# Reading an antibody interface on carbon monoxide dehydrogenase, one mutation at a time

The target is carbon monoxide dehydrogenase from Alphaproteobacteria, possibly a single domain of it, and the binder is an antibody Fv, a heavy and a light variable domain.

Target sequence: MPQIKQTFTVNHPRAIVWARFQDLPQVADCLPGASLADPVSAKHAGGRMTVKLGPVRADFTGTVDIDADEASYSGKITGSGIDKRHGSRAKGDIVYSLKETANGAATQVGVVVDYTLAGSLAQFARGGIVDAVADQICRDFATNLEAQLNAERERAVESAKDERRMDPAGTAVKPAPRRSNELNALGLIVSILRRKMQVLLGRA

Starting binder, heavy and light chains: VH: QVQLVESGGGLVQPGGSLRLSCAASGLTISDYFMNWVRQAPGKGLEWVSVIKPSGFTYYADSVKGRFTISRHNSKNTLYLEMNSLRPEDTAVYYCARNPDDFYFYFDVWGQGTTVTVSS VL: DIQLTQSPSSLSASVGDRVTITCQASQDLDGYSNWYQQKPGKAPKLLIYDDTNLHTGVPSRFSASGSGTDFTFTISSLQPEDIATYYCQHLDFIYNYQYTFGGGTKVEIK

Predicted structure:
Amino acid sequence: MPQIKQTFTVNHPRAIVWARFQDLPQVADCLPGASLADPVSAKHAGGRMTVKLGPVRADFTGTVDIDADEASYSGKITGSGIDKRHGSRAKGDIVYSLKETANGAATQVGVVVDYTLAGSLAQFARGGIVDAVADQICRDFATNLEAQLNAERERAVESAKDERRMDPAGTAVKPAPRRSNELNALGLIVSILRRKMQVLLGRA
Amino acid sequence: QVQLVESGGGLVQPGGSLRLSCAASGLTISDYFMNWVRQAPGKGLEWVSVIKPSGFTYYADSVKGRFTISRHNSKNTLYLEMNSLRPEDTAVYYCARNPDDFYFYFDVWGQGTTVTVSS
Amino acid sequence: DIQLTQSPSSLSASVGDRVTITCQASQDLDGYSNWYQQKPGKAPKLLIYDDTNLHTGVPSRFSASGSGTDFTFTISSLQPEDIATYYCQHLDFIYNYQYTFGGGTKVEIK
Repeated sequence: MPQIKQTFTVNHPRAIVWARFQDLPQVADCLPGASLADPVSAKHAGGRMTVKLGPVRADFTGTVDIDADEASYSGKITGSGIDKRHGSRAKGDIVYSLKETANGAATQVGVVVDYTLAGSLAQFARGGIVDAVADQICRDFATNLEAQLNAERERAVESAKDERRMDPAGTAVKPAPRRSNELNALGLIVSILRRKMQVLLGRA
Repeated sequence: QVQLVESGGGLVQPGGSLRLSCAASGLTISDYFMNWVRQAPGKGLEWVSVIKPSGFTYYADSVKGRFTISRHNSKNTLYLEMNSLRPEDTAVYYCARNPDDFYFYFDVWGQGTTVTVSS
Repeated sequence: DIQLTQSPSSLSASVGDRVTITCQASQDLDGYSNWYQQKPGKAPKLLIYDDTNLHTGVPSRFSASGSGTDFTFTISSLQPEDIATYYCQHLDFIYNYQYTFGGGTKVEIK
């Protein structure tokens, strides 16, 4: 079973990063090209994801199930999906964990993905394309997440400053724009998440 | 030889409760998506619920909040706990398997057990 | 919710006739269709999976096709043992995690 391992750092405390990881709509905002279907819960999401893999546009429909463990600051995401146009199927298991760094000022995120890909899209796993896209997707996700959390922190600081000055004209912090050229790479992360759910976890 | 055998059906009054069982042999139920599918007298098939290998469950809207799917792995048995039963829940109840998490068709079915909800 | 409308609800045909059953989805499902046979008093039996594939042991007179919202199931030469009710089925990933069956088509011999 192919495996992807990624590590990145978010310059925010672990509790803040953990709380964000539990908010699926906001996590999905860091993954352009994704659309969630109702209902969305802490344990389940369904939806679509469009991914560009070189000359091929993959369009996955699928679901994920989420088992978060706050005591260990880790989670497990199990899922499967279909790209019928390319006769392809994916399943996978994603394990993520959060560790404190920089004396609690930052968070190291570790991600391990075990996946199975079948059908015509499986050829992209052989060429190293999936690994390269996964690297870019993790960098872009980390960048988007950092920007999202930074913007929230800046809004909180401006609100507190405005309150102190008795002038409520606080300035809305401009949301960090998502890069459109990165939508294809970020879209593949969601496809990989849908493909990487390990059925074997139900066997334990 | 793969086999699913349902039991626990019977006559129950509206508002009552009943627990169905599906004993499996020749397969390990925790490896598969295991389902309940029902068929009212003279009517078509209606999917009821699924439990995934991960333990996550899904329900048809018609039964959400009233029915609970579960399994006991060491007994290799699937369950459907039915509460607040209504006359429209009257049906033959089948357990059914998806072959693995790549495929969403039902390749193995039990013989069914009959539930009748009436006064 | 996704609805599957199966047509006709019943039909009668002679041995050797070509029989066609249609299944129409209320919207494009993106998933695969599957087809089942159910004889009176028996559990359903899988015939065709993933739009077009014959399940093991299923005679080649059975076939299916379709795309988008319209799917077709065909018996090329009806046999006496094909008296049954036939169902189409899909899984809806988009709106709910729901397996949906068509209403069924009862096939009889004249």

Numbering runs sequentially along each chain shown, so it will not match standard antibody schemes.

The site is mostly strands and it is rich in charge. Target Arg48, Lys84, Arg89 and Lys91 offer positive charge, while Asp65, Asp67 and Asp93 offer negative charge. Between them lie small or nonpolar residues such as Ala37, Thr61, Gly62, Thr63 and Ile82. The heavy chain covers the Asp65 and Lys91 sides, and the light chain covers Arg48, Lys84 and the threonines.

Everything here, structures and outcomes alike, is computed rather than measured, so read each binding effect as a prediction. Each round mutates the template, the best design so far, and a mutated design replaces it only if it is predicted to bind better.

## The heavy-chain loops, CDR-H3 and CDR-H2

Problem: Round 1 makes the mutation F102M in heavy CDR-H3. I'd be thankful if you could tell me whether this variant gains or loses affinity relative to the template.

Solution: It is predicted to gain affinity, and it becomes the new template. Heavy Phe102 lies against target Arg89, Ala90, Lys91 and Ala118. Met102 keeps the first three, trades Ala118 for Thr116, and adds a hydrogen bond from its own backbone to Arg89. Heavy Phe56 also picks up target Asp67. A flexible, nonpolar side chain probably suits this mixed surface.

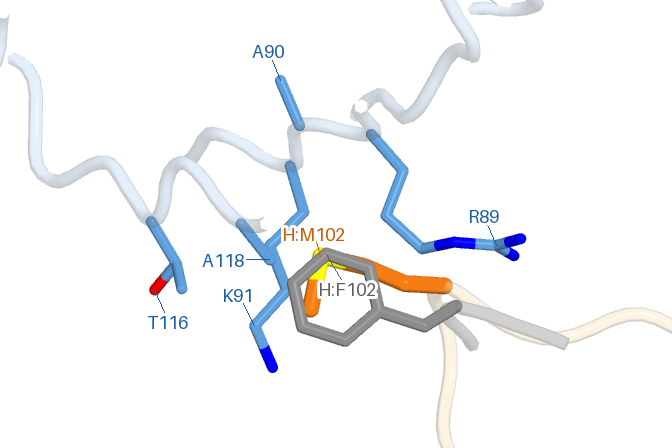
Heavy F102M, with the old side chain in gray, the new one in orange and target Arg89, Ala90, Lys91, Thr116 and Ala118 in blue. These views use one predicted model apiece and draw its polar contacts as dashes; the description keeps to bonds found in a majority of the models.

Problem: Round 2 pairs K52P with Y58N, both in heavy CDR-H2. Keep or toss, binding-wise?

Solution: Toss; predicted binding worsens by a large margin, and the template stays. Heavy Lys52 forms a salt bridge with target Asp65, and heavy Tyr58 hydrogen-bonds to His44 and Asp65. With both replaced, the model finds no dependable placement for either new residue. Proline has no charge to offer Asp65, which likely hurts, but the two mutations cannot be separated.

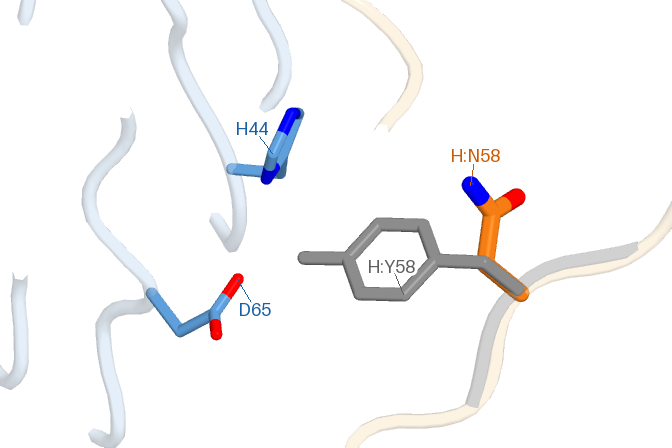
Heavy Y58N laid onto the earlier design's pose, near target His44 and Asp65.

## The light-chain loops, CDR-L1 and CDR-L3

Problem: Round 3 makes G31R in light CDR-L1. What's the likely effect?

Solution: Likely a loss in binding, by prediction, so the template stays. Light Gly31 hydrogen-bonds through its backbone to target Lys84, and Arg31 still does. The listed contacts therefore don't explain the loss. One plausible contributor is the extra positive charge placed near a lysine.

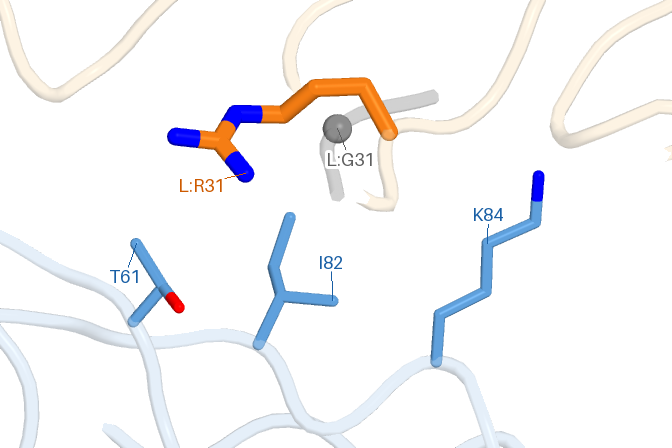
Light G31R, near target Thr61, Ile82 and Lys84.

Problem: Round 4 combines Y32M in light CDR-L1 with F93W in light CDR-L3. Do they help or hurt the binder's hold on the target?

Solution: They hurt, and the predicted loss is large; the template stays. Light Tyr32 rests on target Ile82, Lys84 and Arg89, while light Phe93 covers Thr61, Gly62, Thr63 and Ile82. Neither replacement settles into a trustworthy position in the model. Methionine gives up an aromatic ring and tryptophan is bulkier than phenylalanine; either could be to blame.

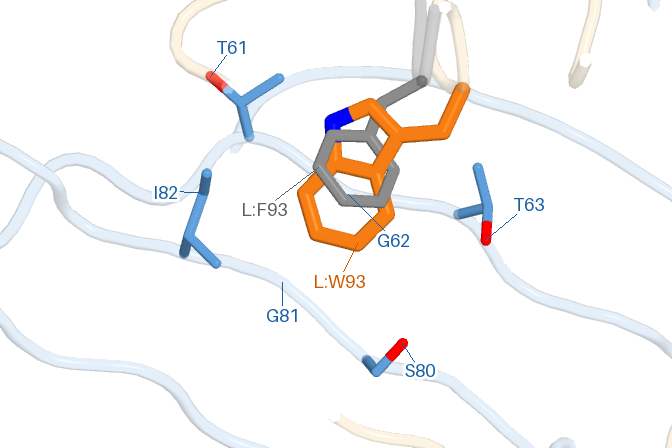
Light F93W laid onto the earlier design's pose, near target Thr61, Gly62, Thr63, Ser80, Gly81 and Ile82.

Problem: Round 5 combines F93V and Y95R, both in light CDR-L3. Good or bad for binding?

Solution: Bad, according to the prediction, and the template stays. Light Val93 still reaches target Thr61 and Ile82 but loses Gly62 and Thr63. Light Tyr95 had touched Ala37; Arg95 makes no lasting contact. Light Asp30 gains contact with Thr61, evidently not enough to compensate. The smaller valine probably covers less surface, though the share owed to each mutation is unknown.

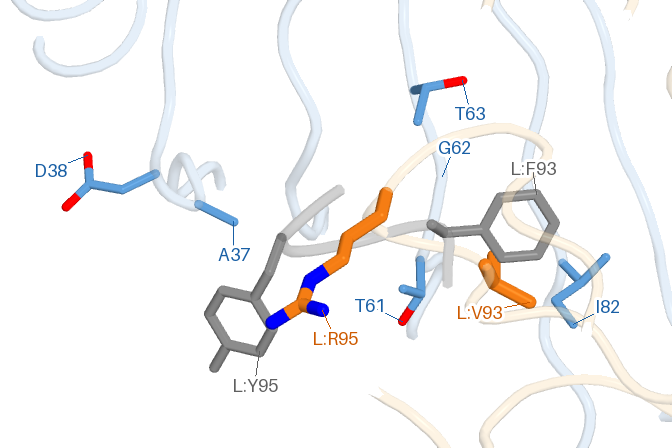
Light F93V and Y95R, near target Ala37, Asp38, Thr61, Gly62, Thr63 and Ile82.

## Heavy-chain aromatics, Tyr103 and Phe56

Problem: Round 6 makes Y103F in heavy CDR-H3. Does this variant retain less affinity for the target than the template?

Solution: Yes, it is predicted to retain less, and the template stays. Heavy Tyr103 sits against target Arg89, whereas Phe103 makes only a marginal contact with Ser80. Around it, heavy Met102 loses its backbone hydrogen bond to Arg89, and light Tyr32 drops its contact with the same arginine. Only a hydroxyl was removed, so that polar group seems to matter, though the contacts don't show how.

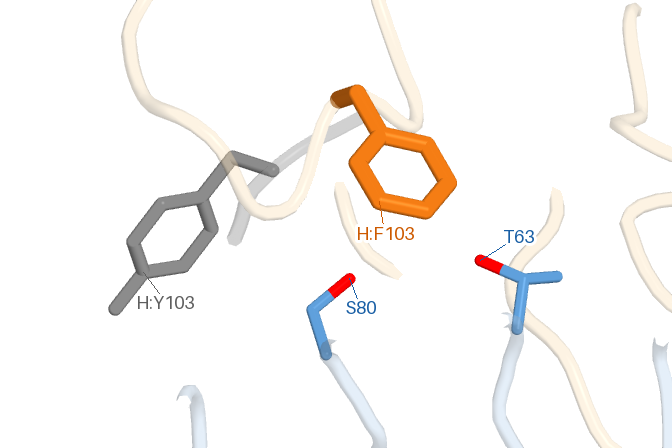
Heavy Y103F, with the old binder laid onto the new pose, near target Thr63 and Ser80.

Problem: Round 7 makes F56K in heavy CDR-H2. Would you tell me whether it gains or loses affinity against the template?

Solution: It loses affinity, with a large predicted drop, and the template stays. Heavy Phe56 spreads over target Lys43, Asp65, Ile66 and Asp67. The model cannot place Lys56 with confidence, even though two aspartates are nearby. Losing the nonpolar aromatic ring probably costs more than the new charge returns.

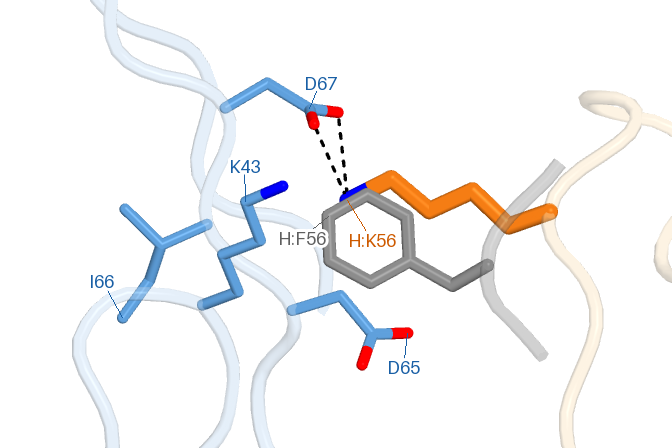
Heavy F56K, near target Lys43, Asp65, Ile66 and Asp67.

## Both chains together

Problem: Round 8 combines Y32F in light CDR-L1 with I94V in light CDR-L3. Keep or toss?

Solution: Toss; binding is predicted to worsen, and the template stays. Light Phe32 keeps target Ile82, Lys84 and Arg89 and adds Gly87. Light Ile94 had leaned on Ala37 and Thr61, but Val94 only grazes Ala37 and Arg48. In the heavy chain, Lys52 gains a hydrogen bond to Thr63, while Phe56 loses Ile66 and Asp67 and Tyr58 loses its hydrogen bond to Asp65. The shorter valine may reach too little, but the pair was tested only together.

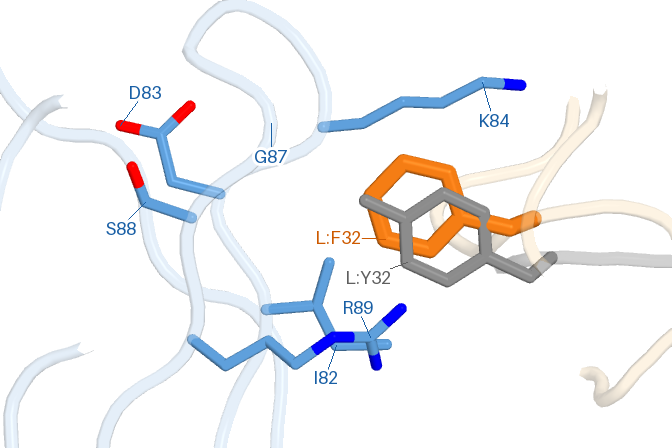
Light Y32F, near target Ile82, Asp83, Lys84, Gly87, Ser88 and Arg89.

Problem: Round 9 combines F56L in heavy CDR-H2 with D50Y in light CDR-L2. What's the likely effect?

Solution: Likely a large loss in binding, as predicted, and the template stays. Heavy Phe56 covers target Lys43, Asp65, Ile66 and Asp67, and light Asp50 forms a salt bridge with Arg89. Neither new residue has a reliable position in the model. Tyrosine carries no charge to pair with Arg89, and leucine lacks phenylalanine's ring; the damage can't be divided between them.

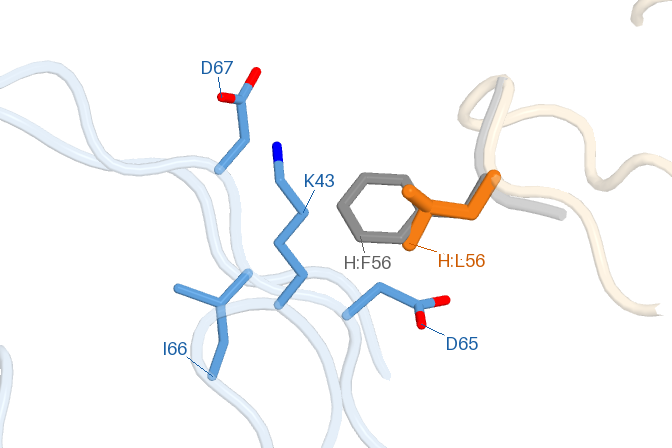
Heavy F56L, near target Lys43, Asp65, Ile66 and Asp67.

Problem: Round 10 combines S54R in heavy CDR-H2 with I94L in light CDR-L3. Do they help or hurt binding?

Solution: They help, by prediction, and this design becomes the template. Heavy Ser54 has no steady target contact; Arg54 lies against target Thr78 and hydrogen-bonds to it, despite sitting near the like-charged Lys76. Light Leu94 keeps Ala37 and Thr61 and adds Gly47 and Arg48. Heavy Phe56 gives up Lys43. The added contacts plausibly explain the gain, but the two mutations share the credit.

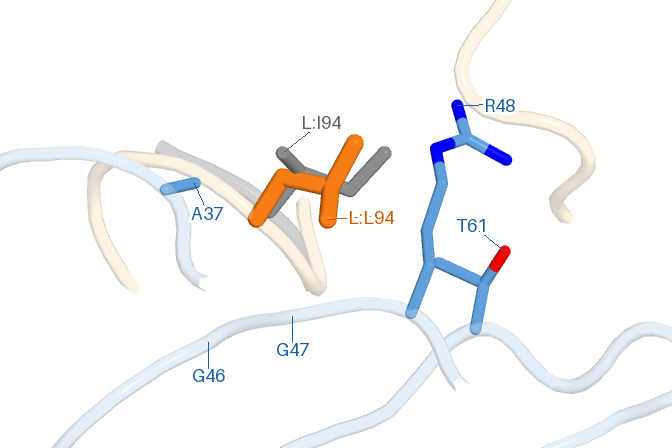
Light I94L, near target Ala37, Gly46, Gly47, Arg48 and Thr61.

## CDR-H2 beside Asp65

Problem: Round 11 makes K52R in heavy CDR-H2. Good or bad for binding?

Solution: Bad, with a large predicted loss, so the template stays. Heavy Arg52 keeps the salt bridge to target Asp65 and even gains packing against it. Nearby, heavy Phe56 swaps Asp67 for Lys43, and heavy Tyr58 no longer packs against Asp65. These shifts seem too modest to account for so large a drop. Arginine is bulkier than lysine, so matching charge alone may not be enough here.

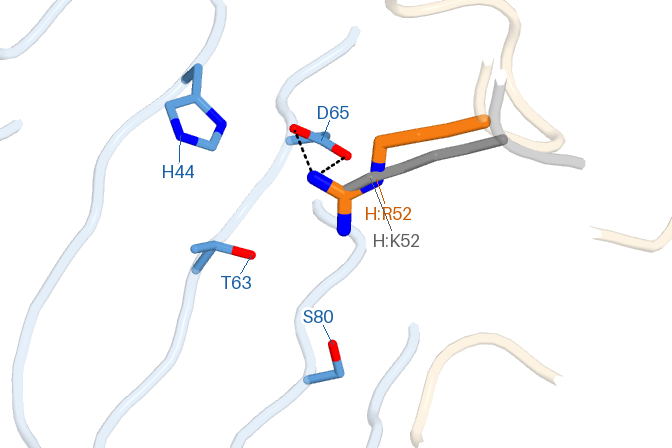
Heavy K52R, near target His44, Thr63, Asp65 and Ser80.

Problem: Round 12 combines Y58H in heavy CDR-H2 with D30E in light CDR-L1. Does this variant retain less affinity than the template?

Solution: No, it is predicted to hold more, and it becomes the template. Heavy His58 keeps its packing on target His44 and its hydrogen bond to Asp65, but loses the hydrogen bond to His44 and the packing on Asp65. Light Glu30 preserves the salt bridge with Arg48 and adds packing and a hydrogen bond to Thr61. Glutamate has the same charge on a longer side chain, which may let it serve both residues. The pair was not split, so neither mutation earns sole credit.

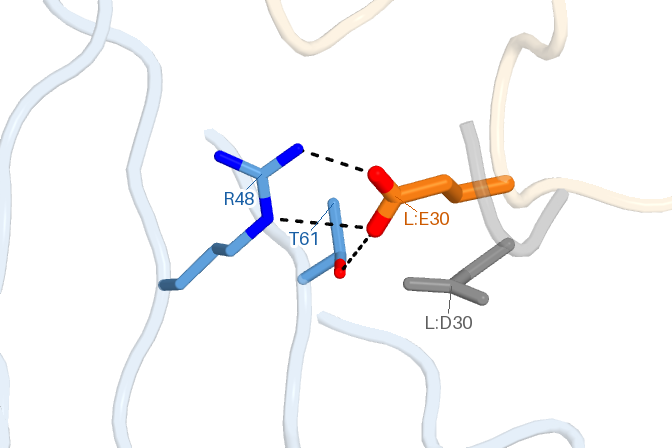
Light D30E, near target Arg48 and Thr61.

Problem: Round 13 combines H58Y, which restores the earlier tyrosine in heavy CDR-H2, with F104Y in heavy CDR-H3. Could you tell me whether affinity rises or falls?

Solution: It falls, according to the prediction, and the template stays. Heavy Tyr58 packs against target His44 and Asp65 and keeps the hydrogen bond to Asp65. Heavy Phe104 had only light contact with Ser80 and Ile82, while Tyr104 hydrogen-bonds to Ser80 and rests on Ile82. On paper the contacts improve, so they don't explain the result.

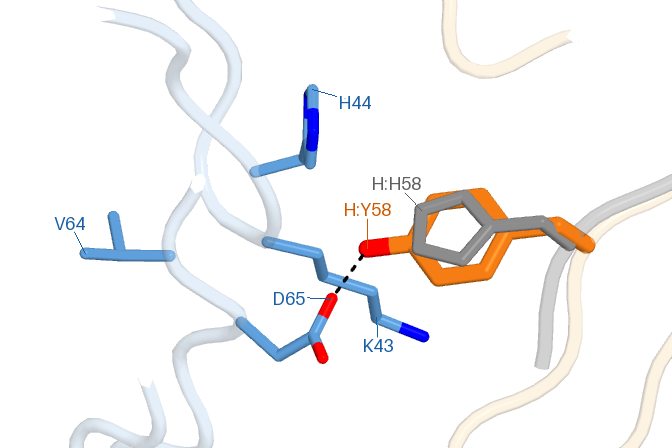
Heavy H58Y, near target Lys43, His44, Val64 and Asp65.

## The loop edges

Problem: Round 14 makes Y97L in light CDR-L3. Keep or toss?

Solution: Toss; predicted binding worsens, and the template stays. Light Tyr97 touches target His44 and Thr63, but Leu97 keeps only Thr63. Neighboring light Tyr95 also loses Ala37. Leucine is smaller and has no aromatic ring, which probably explains the thinner coverage.

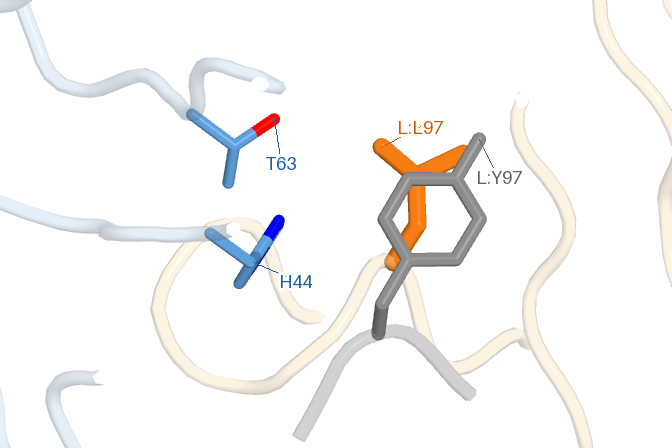
Light Y97L, near target His44 and Thr63.

Problem: Round 15 makes P53T in heavy CDR-H2. What's the likely effect?

Solution: Likely a gain in binding, by prediction, and this design becomes the template. Neither heavy Pro53 nor Thr53 has a steady target contact, so the interface offers no direct explanation. Proline restricts the backbone and threonine does so less, so an effect on the loop itself is possible but unproven.

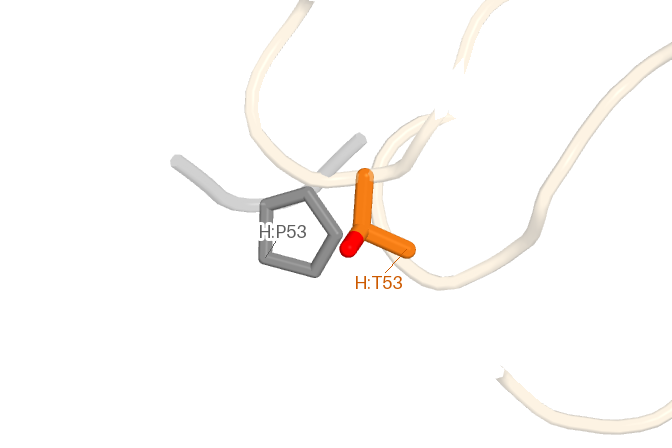
Heavy P53T, with no target residue close enough to be drawn.

Problem: Round 16 combines G31W and Y32D, both in light CDR-L1. Do they help or hurt?

Solution: They hurt, by prediction, and the template stays. Light Trp31 packs against target Thr61, Gly81 and Ile82 but loses the backbone hydrogen bond to Lys84. Light Asp32 forms salt bridges with Lys84 and Arg89 but gives up Tyr32's contact with Ile82. Heavy Met102 gains Ala118 and light Leu94 gains Gly46. The new charge pairs apparently don't make up for what is lost, though which mutation costs more is unclear.

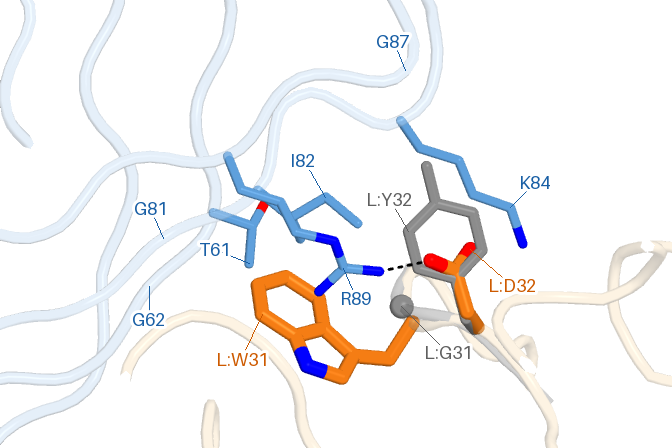
Light G31W and Y32D, near target Thr61, Gly62, Gly81, Ile82, Lys84, Gly87 and Arg89.

## What this target wants from a binder

The best design is the round 15 template. It carries F102M, S54R, Y58H and P53T in the heavy chain and I94L and D30E in the light chain, and it is predicted to bind far better than the start.

Final binder, heavy and light chains: VH: QVQLVESGGGLVQPGGSLRLSCAASGLTISDYFMNWVRQAPGKGLEWVSVIKTRGFTHYADSVKGRFTISRHNSKNTLYLEMNSLRPEDTAVYYCARNPDDMYFYFDVWGQGTTVTVSS VL: DIQLTQSPSSLSASVGDRVTITCQASQDLEGYSNWYQQKPGKAPKLLIYDDTNLHTGVPSRFSASGSGTDFTFTISSLQPEDIATYYCQHLDFLYNYQYTFGGGTKVEIK

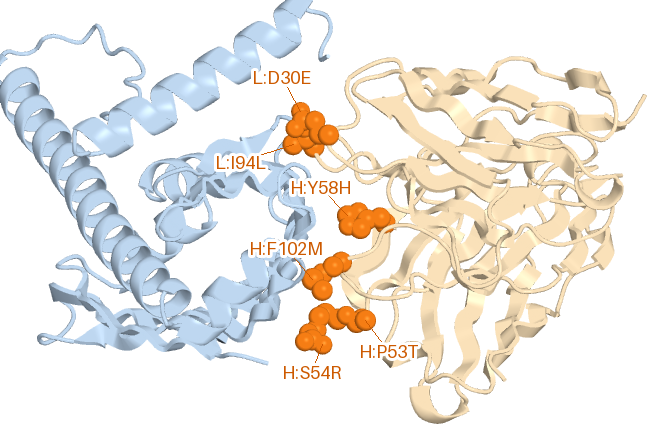
The whole final complex, with the target in pale blue, the binder in pale orange and the side chains that differ from the start as orange spheres.

The predictions favor matching the target's charges. In the final model, heavy Lys52 pairs with target Asp65, heavy Arg54 with Asp93, and heavy Asp100 and Asp101 with Lys91. On the light chain, Glu30 pairs with Arg48, Asp50 with Arg89 and Asp51 with Lys84. Charge is not the whole story: arginine at heavy 52 keeps its salt bridge yet fares far worse, so lysine is the choice there.

Between the charges, keep the aromatics. Heavy 56 wants phenylalanine, since lysine alone is strongly disfavored and leucine failed in a pair. Heavy 103 and light 97 each favor tyrosine in single-mutation tests. Light Tyr32 and Phe93 also look worth keeping, but every change there came with a partner.

Elsewhere, shape matters. Heavy 102 prefers methionine to phenylalanine. Light 94 appears to suit leucine better than valine, and heavy 58 appears to suit histidine, though both rest on paired mutations. Light 31 is best left as glycine: arginine alone is disfavored, and tryptophan failed alongside Y32D. Threonine at heavy 53 helps without touching the target, a reminder that contacts don't explain everything.

Avoid removing a charge partner, trimming the aromatics over the Asp65 and Thr63 region, or assuming that more contacts mean tighter predicted binding.